Scientist: The target is a DUF1904 family protein from Spiroplasma: MPIFSFRGVPEEKVREYYNKVDEIGKLINANVKKIVFWFEPYKLIGDSRQENAILVKVDWIGRPLKQELLAKHIQENFSNYSDNIYVQFNEVNNFLYLNGVCVG

The starting nanobody, numbered sequentially rather than by an antibody scheme, is: QLQLVESGGGLVQAGGSMRLSCAASGSISDYLMGWHRQAPGKQRELVAAILGTLTAYDDSVKGRFTISRDNTKNTVYLQMNSLKVEDTAVYYCARSESGDEDFAYWGQGTQVTVSS

This is the structural model for those sequences.
């Protein structure tokens, strides 16, 4: 189940990106019903050169080439909002539980 | 159902170039298309993928291989330059389907043999 976490992007822009969830599903060959977006209203604390940075974290089992395709897709969508768009993939296993049942 | 037919394989010397074609019997325009290869005794590996204008490549072929498509001909191409003996494999074209499956439709493959 791919889980996306968005930092440094207004909630409205995250909602607009979710309108492309079918396209994302085709891009990474994932069931769109299993794609989850979290909006994280965090502020970056750091160097002024990184002010307005966007960080998108993707918790996913990971698949070669599809991570690069997804990173490019995210870059294209948010390129008008920031010059510093970070996409980080965190590889996870399939042991996701909902109400005590493994749902993968 | 959808049929994929690869062509353009053969024997080539190291350092040479070759272009593979994959003709589809139906639309490919909204689907993830991939070129996979399988060397003798090895597992099949995805080496290039394309969706729309977005492309990605395995590190072993980056800068040497170029995937492209012609949606009006329902055809995907793999331009292979600076070929190495290690590129010797059967090359398969594949199309994704939505859902939990990675690639649902596969061609029969075309042999590429790179001689030193």
């Amino acid at each position: 189940m791919p889980i996306f976490s968005f930092r440094g992007v207004p909630e409205e822009k995250v909602r607009e990106y979710y309108n492309k969830v079918d396209e994302i599903g085709k891009l990474i060959n994932a069931n769109v019903k299993k794609i989850v977006f979290w909006f994280e209203p965090y502020k970056l604390i750091g160097d002024s050169r990184q002010e307005n940075a966007i960080l998108v974290k993707v918790d996913w089992i990971g698949r070669p080439l599809k991570q690069e395709l997804l990173a490019k897709h995210i870059q294209e969508n948010f390129s008008n909002y920031s010059d510093n768009i970070y996409v980080q993939f965190n590889e996870v296993n399939n042991f996701l539980y909902l109400n005590g049942v493994c749902v993968g | 159902q959808l049929q994929l037919v690869e062509s353009g394989g053969g024997l080539v010397q190291a350092g040479g170039s070759m272009r593979l074609s994959c003709a589809a019997s139906g639309s490919i325009s909204d689907y993830l298309m991939g070129w996979h290869r399988q060397a003798p005794g090895k597992q099949r590996e995805l080496v290039a993928a394309i969706l729309g204008t977005l492309t990605a490549y395995d590190d072993s072929v980056k800068g040497r291989f170029t995937i492209s498509r012609d949606n009006t001909k329902n055809t995907v191409y793999l331009q292979m330059n600076s070929l190495k003996v290690e590129d010797t494999a059967v090359y398969y074209c594949a199309r994704s389907e939505s859902g939990d499956e990675d690639f649902a439709y596969w061609g029969q493959g075309t042999q590429v043999t790179v001689s030193s």

Colleague: All structures and effects discussed here are computed predictions, plausible but unconfirmed by measurement.

Scientist: Does the nanobody's p.Asp102Asn variant hold on to the target more tightly?

Colleague: Seemingly not; its predicted grip loosens. In CDR3, Asp102 makes a salt bridge with target Lys66 and a backbone hydrogen bond to target Asn29. Asparagine keeps the shape but drops the charge, which may matter, though the variant cannot be placed reliably on the target.

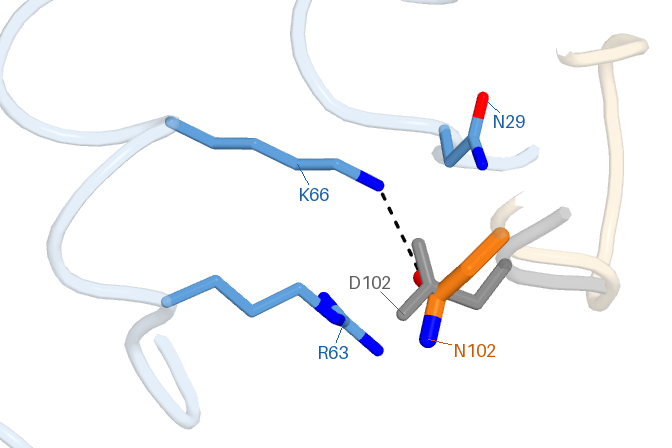
The p.Asp102Asn site, with the old side chain gray, the new one orange, and target Asn29, Arg63 and Lys66 blue. Throughout, dashed lines are the polar contacts of just the one model drawn; the description keeps to bonds found in a majority of the models.

Scientist: Characterise the binding outcome of p.Tyr57Glu.

Colleague: Essentially unchanged predicted binding, so the parent sequence stays. Tyrosine and glutamate at this CDR2 position both merely graze target Leu65 and Glu68.

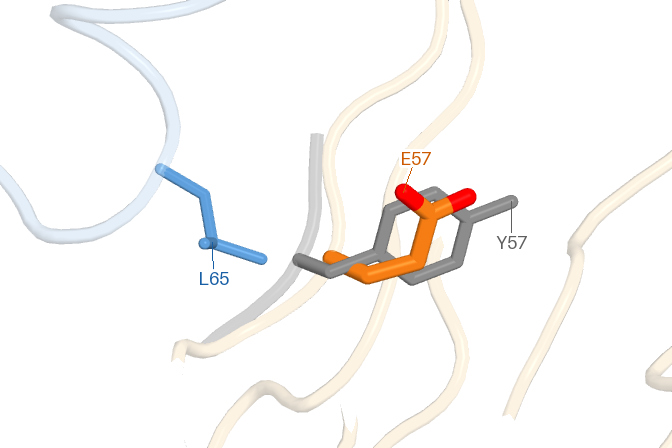
The p.Tyr57Glu replacement beside target Leu65.

Scientist: What happens to binding in the p.Ser96Gly + p.Asp100Tyr variant?

Colleague: It is predicted to go up, and this becomes the parent sequence. In CDR3, position 96 keeps a faint contact with target Asn29 but loses one with Lys26, while position 100 shifts from skimming target Asn31 and Lys34 to skimming Asn29 and Ala30. Binder Leu51 gains packing against target Lys26. However, binder Glu101 and Asp102 lose their backbone hydrogen bonds to target Asn29, and Asp102 loses its salt bridge. The contacts don't readily explain the gain, and neither replacement can be credited alone.

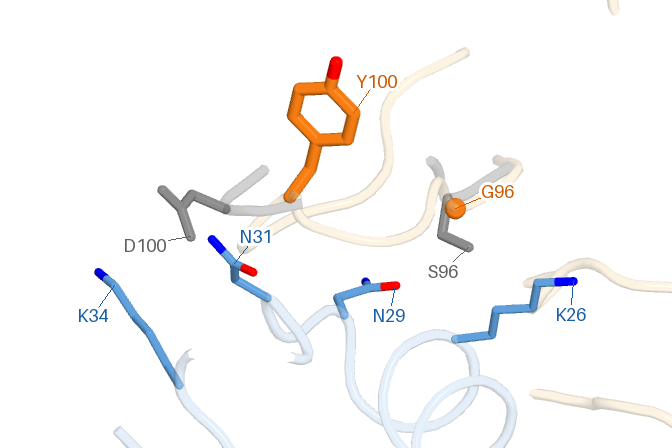
The p.Ser96Gly + p.Asp100Tyr replacements with target Lys26, Asn29, Asn31 and Lys34.

Scientist: Does p.Asp58Trp + p.Ser98Leu tighten the hold?

Colleague: Apparently not; the modelled hold weakens. In CDR2, Trp58 rests against target Pro64 and Leu65, where aspartate only brushed Leu65. In CDR3, Leu98 trades serine's light contacts with target Gly25 and Ala30 for one with Asp22, staying near Lys26 and Val32. Either replacement could be responsible.

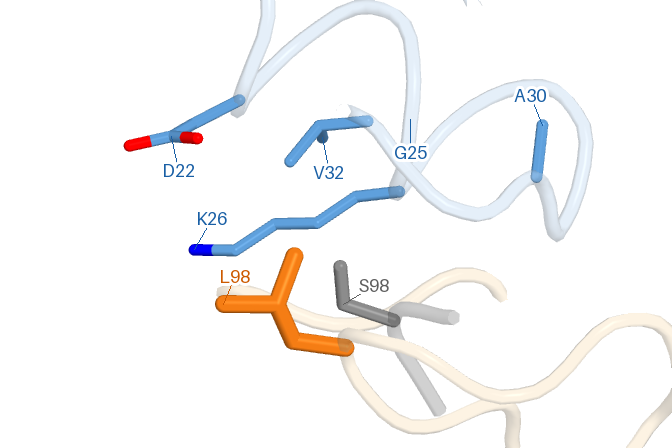
The p.Ser98Leu replacement with target Asp22, Gly25, Lys26, Ala30 and Val32.

Scientist: How would you characterise p.Asp102Lys?

Colleague: Impaired binding, by prediction. The parent sequence's Asp102 now only brushes target Asn29 and Lys66, and lysine keeps just the Asn29 contact. A positive charge near that target lysine is plausibly unfavorable.

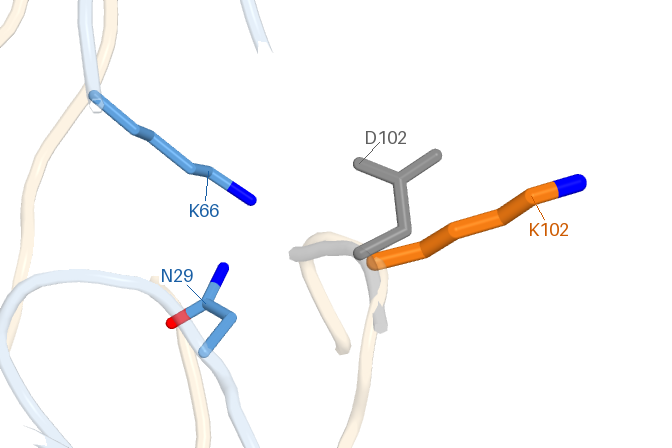
The p.Asp102Lys replacement with target Asn29 and Lys66.

Scientist: What happens to binding with p.Tyr57Ala?

Colleague: It is expected to stay put, and the parent sequence keeps its tyrosine. Alanine retains the marginal contacts with target Leu65 and Glu68. Together with the glutamate variant, this suggests the ring contributes little.

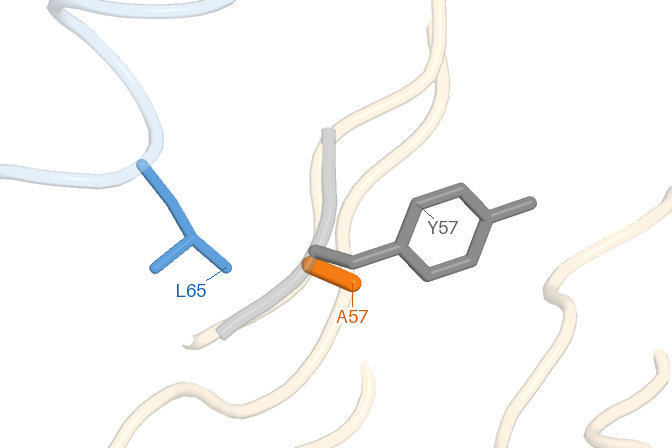
The p.Tyr57Ala replacement beside target Leu65.

Scientist: Does the p.Leu32Thr variant grip more tightly?

Colleague: Seemingly not; its computed grip loosens sharply. In CDR1, Leu32 lightly touches target Lys26, Leu27, Asn29, Lys66 and Leu69. Threonine instead hydrogen-bonds to the backbone of target Lys26 and Leu27. Binder Phe103 gains packing against target Lys66, but binder Leu51 loses its packing against target Lys26. Leucine may fill a partly hydrophobic space that a shorter, polar residue cannot.

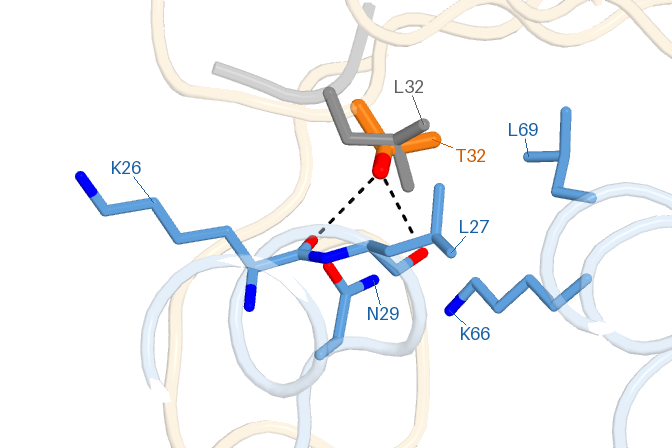
The p.Leu32Thr replacement among target Lys26, Leu27, Asn29, Lys66 and Leu69.

Scientist: Characterise the outcome of p.Ala56Arg.

Colleague: Severely impaired predicted binding. In CDR2, Ala56 nestles against Leu65, Glu68 and Leu69 on a target helix. No dependable arrangement emerges with arginine, so crowding by its long, charged side chain is only an inference.

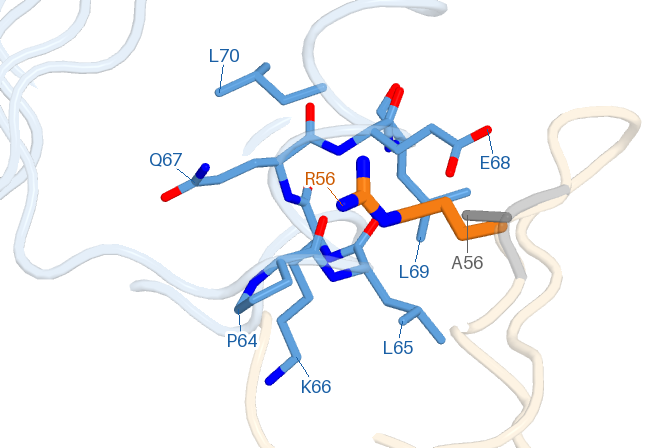
The p.Ala56Arg variant laid onto the parent sequence's pose, with target residues Pro64 through Leu70.

Scientist: What happens to binding in p.Ala49Glu + p.Gly99Thr?

Colleague: It is predicted to fall steeply. Ala49 in CDR2 lies just within reach of target Leu65 and Leu69, and Gly99 in CDR3 shares a backbone-to-backbone hydrogen bond with target Ala30. Glutamate might force a charge against the leucines, or threonine might distort the loop, but the variant's placement is uncertain and the two effects can't be separated.

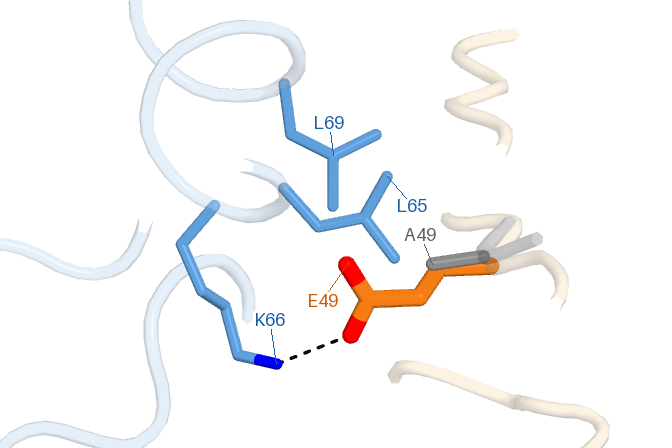
The p.Ala49Glu replacement with target Leu65, Lys66 and Leu69.

Scientist: Does p.Ser98Gly + p.Asp102Ser hold on more firmly?

Colleague: Seemingly not; the predicted hold slackens. Binder position 98 loses its light contacts with target Gly25, Lys26, Ala30 and Val32. Position 102 still grazes target Asn29 and Lys66, but without its negative charge. Either loss could contribute.

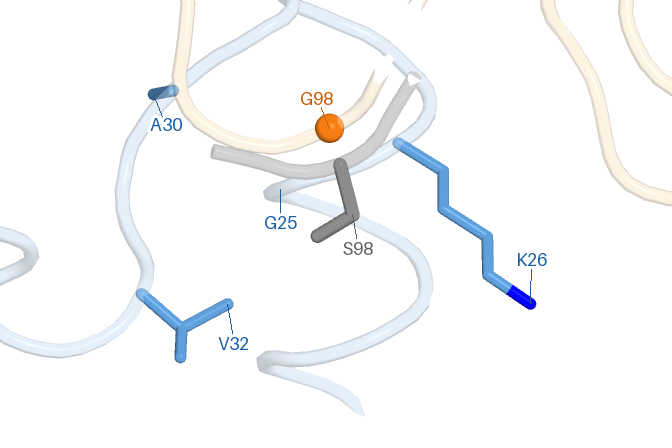
The p.Ser98Gly replacement with target Gly25, Lys26, Ala30 and Val32.

Scientist: Characterise binding for p.Asp30Ser + p.Glu101Gln.

Colleague: Impaired, as modelled. In the parent sequence, Glu101 forms a salt bridge with target Arg63, whereas glutamine only skims target Asn29, Arg63 and Lys66. In CDR1, position 30 brushes target Lys26 either way. Removing two acids near basic residues probably costs attraction, though each one's share is unknown.

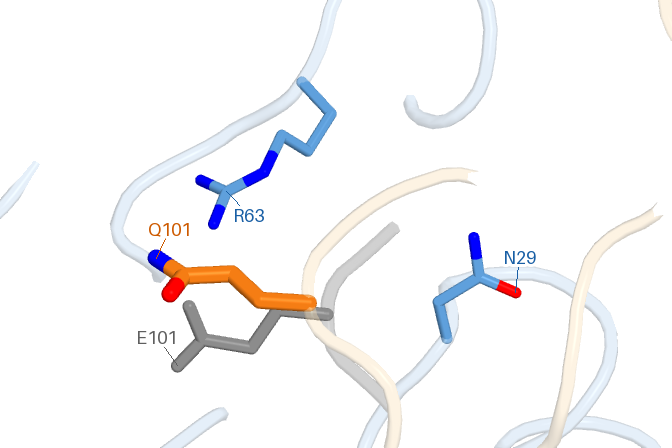
The p.Glu101Gln replacement with target Asn29 and Arg63.

Scientist: What happens with p.Glu101His?

Colleague: Predicted binding goes down. Histidine exchanges the salt bridge for backbone hydrogen bonds to target Arg63 and Lys66, and binder Asp102 regains its backbone hydrogen bond to target Asn29. These apparently don't make up for the missing negative charge.

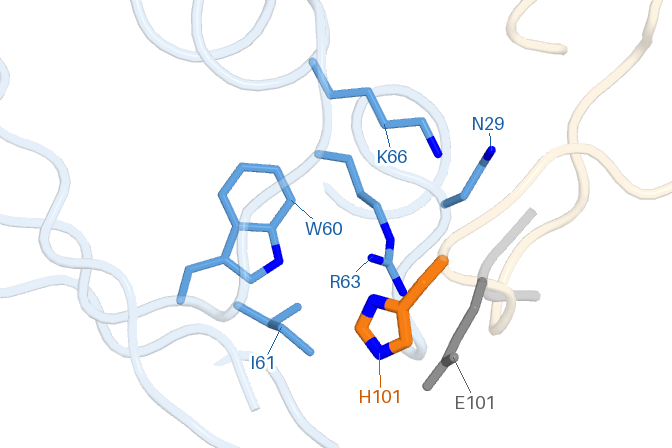
The p.Glu101His replacement with target Asn29, Trp60, Ile61, Arg63 and Lys66.

Scientist: Does the p.Phe103His variant hold the target more tightly?

Colleague: Apparently not; its modelled grip loosens. In CDR3, Phe103 lightly contacts target Asn29 and Lys66, while histidine reaches only Asn29. Binder Leu32 gains packing against target Lys66, and binder Asp102 gains a salt bridge with target Arg63, so the contacts leave the decline largely unexplained.

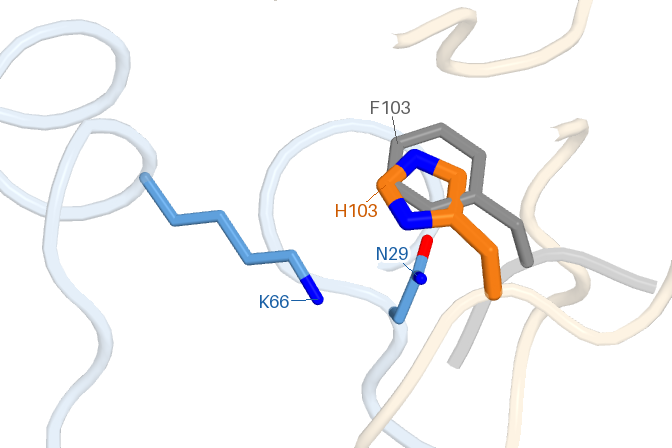
The p.Phe103His replacement with target Asn29 and Lys66.

Scientist: Characterise the binding outcome of p.Ala49Ser.

Colleague: Greatly impaired binding is predicted. Serine adds only a hydroxyl to the alanine beside target Leu65 and Leu69, yet no trustworthy bound structure results. This spot may tolerate neither polarity nor extra bulk, which would also fit the variant carrying glutamate here.

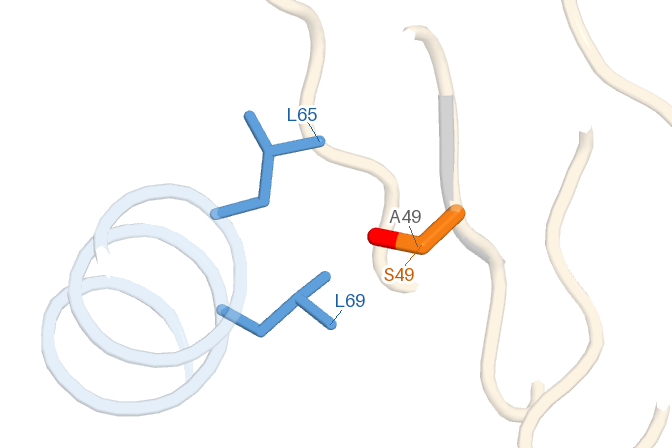
The p.Ala49Ser replacement with target Leu65 and Leu69.

Scientist: What happens to binding in the p.Ser98Lys variant?

Colleague: It is expected to drop. Lysine gives up serine's glancing contacts with target Gly25, Lys26, Ala30 and Val32 and finds no lasting partner. A small polar residue may fit best, consistent with the paired variants containing leucine or glycine here.

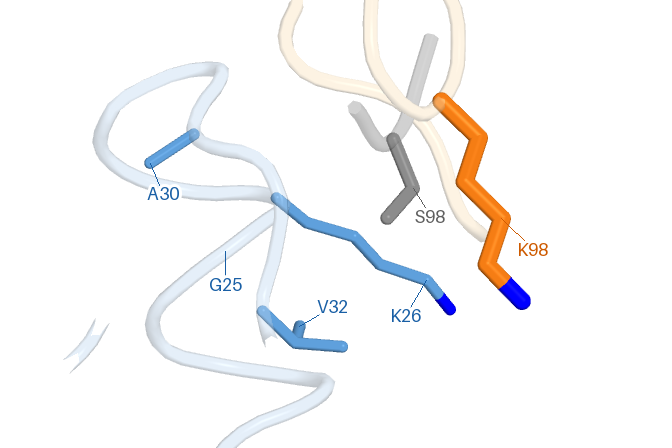
The p.Ser98Lys replacement with target Gly25, Lys26, Ala30 and Val32.

Scientist: Does the p.Leu51Tyr variant hold on more tightly?

Colleague: Seemingly yes, by a large predicted margin, and it becomes the parent sequence. In CDR2, Leu51 lies against target Lys26 and Leu27; tyrosine keeps both and extends to Glu23. Binder Asp30 also gains a salt bridge with target Lys26. The ring probably covers more of this helix, with a hydroxyl suited to its charged surroundings.

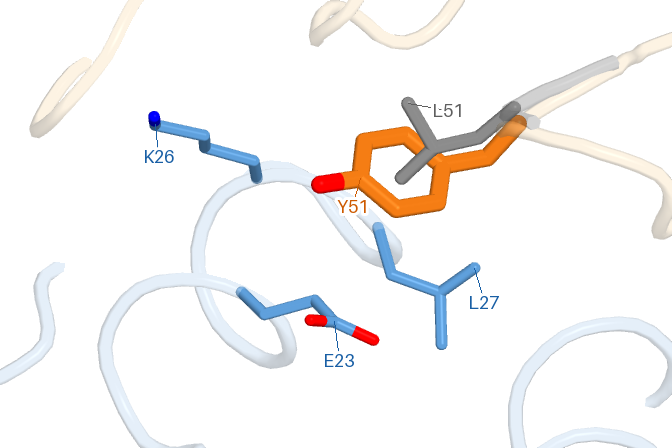
The p.Leu51Tyr replacement with target Glu23, Lys26 and Leu27.

Scientist: Which design ranks highest overall?

Colleague: The one carrying p.Leu51Tyr + p.Ser96Gly + p.Asp100Tyr, predicted to bind far better than the start: QLQLVESGGGLVQAGGSMRLSCAASGSISDYLMGWHRQAPGKQRELVAAIYGTLTAYDDSVKGRFTISRDNTKNTVYLQMNSLKVEDTAVYYCARGESGYEDFAYWGQGTQVTVSS

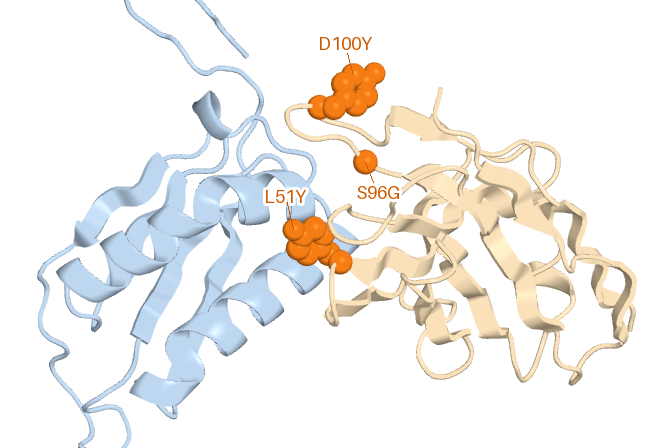
The final complex, with the target pale blue, the binder pale orange, and side chains differing from the start as orange spheres.

Scientist: What does this target want from a binder?

Colleague: The predictions favor close packing against its helices, mostly from CDR2. That means an aromatic Tyr51 over target Glu23, Lys26 and Leu27, a small Ala56 against target Leu65, Glu68 and Leu69, and a hydrophobic Leu54 against target Lys72 and His73. Binder Thr55 adds a backbone hydrogen bond to target Lys72, and framework Leu46 covers target Leu65.

They also favor complementary charges. In the final design, binder Asp30 pairs with target Lys26, binder Lys62 with target Glu68, and binder Glu101 with target Lys34 rather than its earlier partner, Arg63.

On the binder, they argue most strongly against larger or polar residues at Ala49, a bulky charge at Ala56, and a short polar substitute for Leu32. They also favor keeping positions 101 and 102 acidic and retaining Ser98 and Phe103. Position 57 tolerates both replacements tried, but as Ala49 and Leu32 suggest, a light contact doesn't mean a residue is free to change.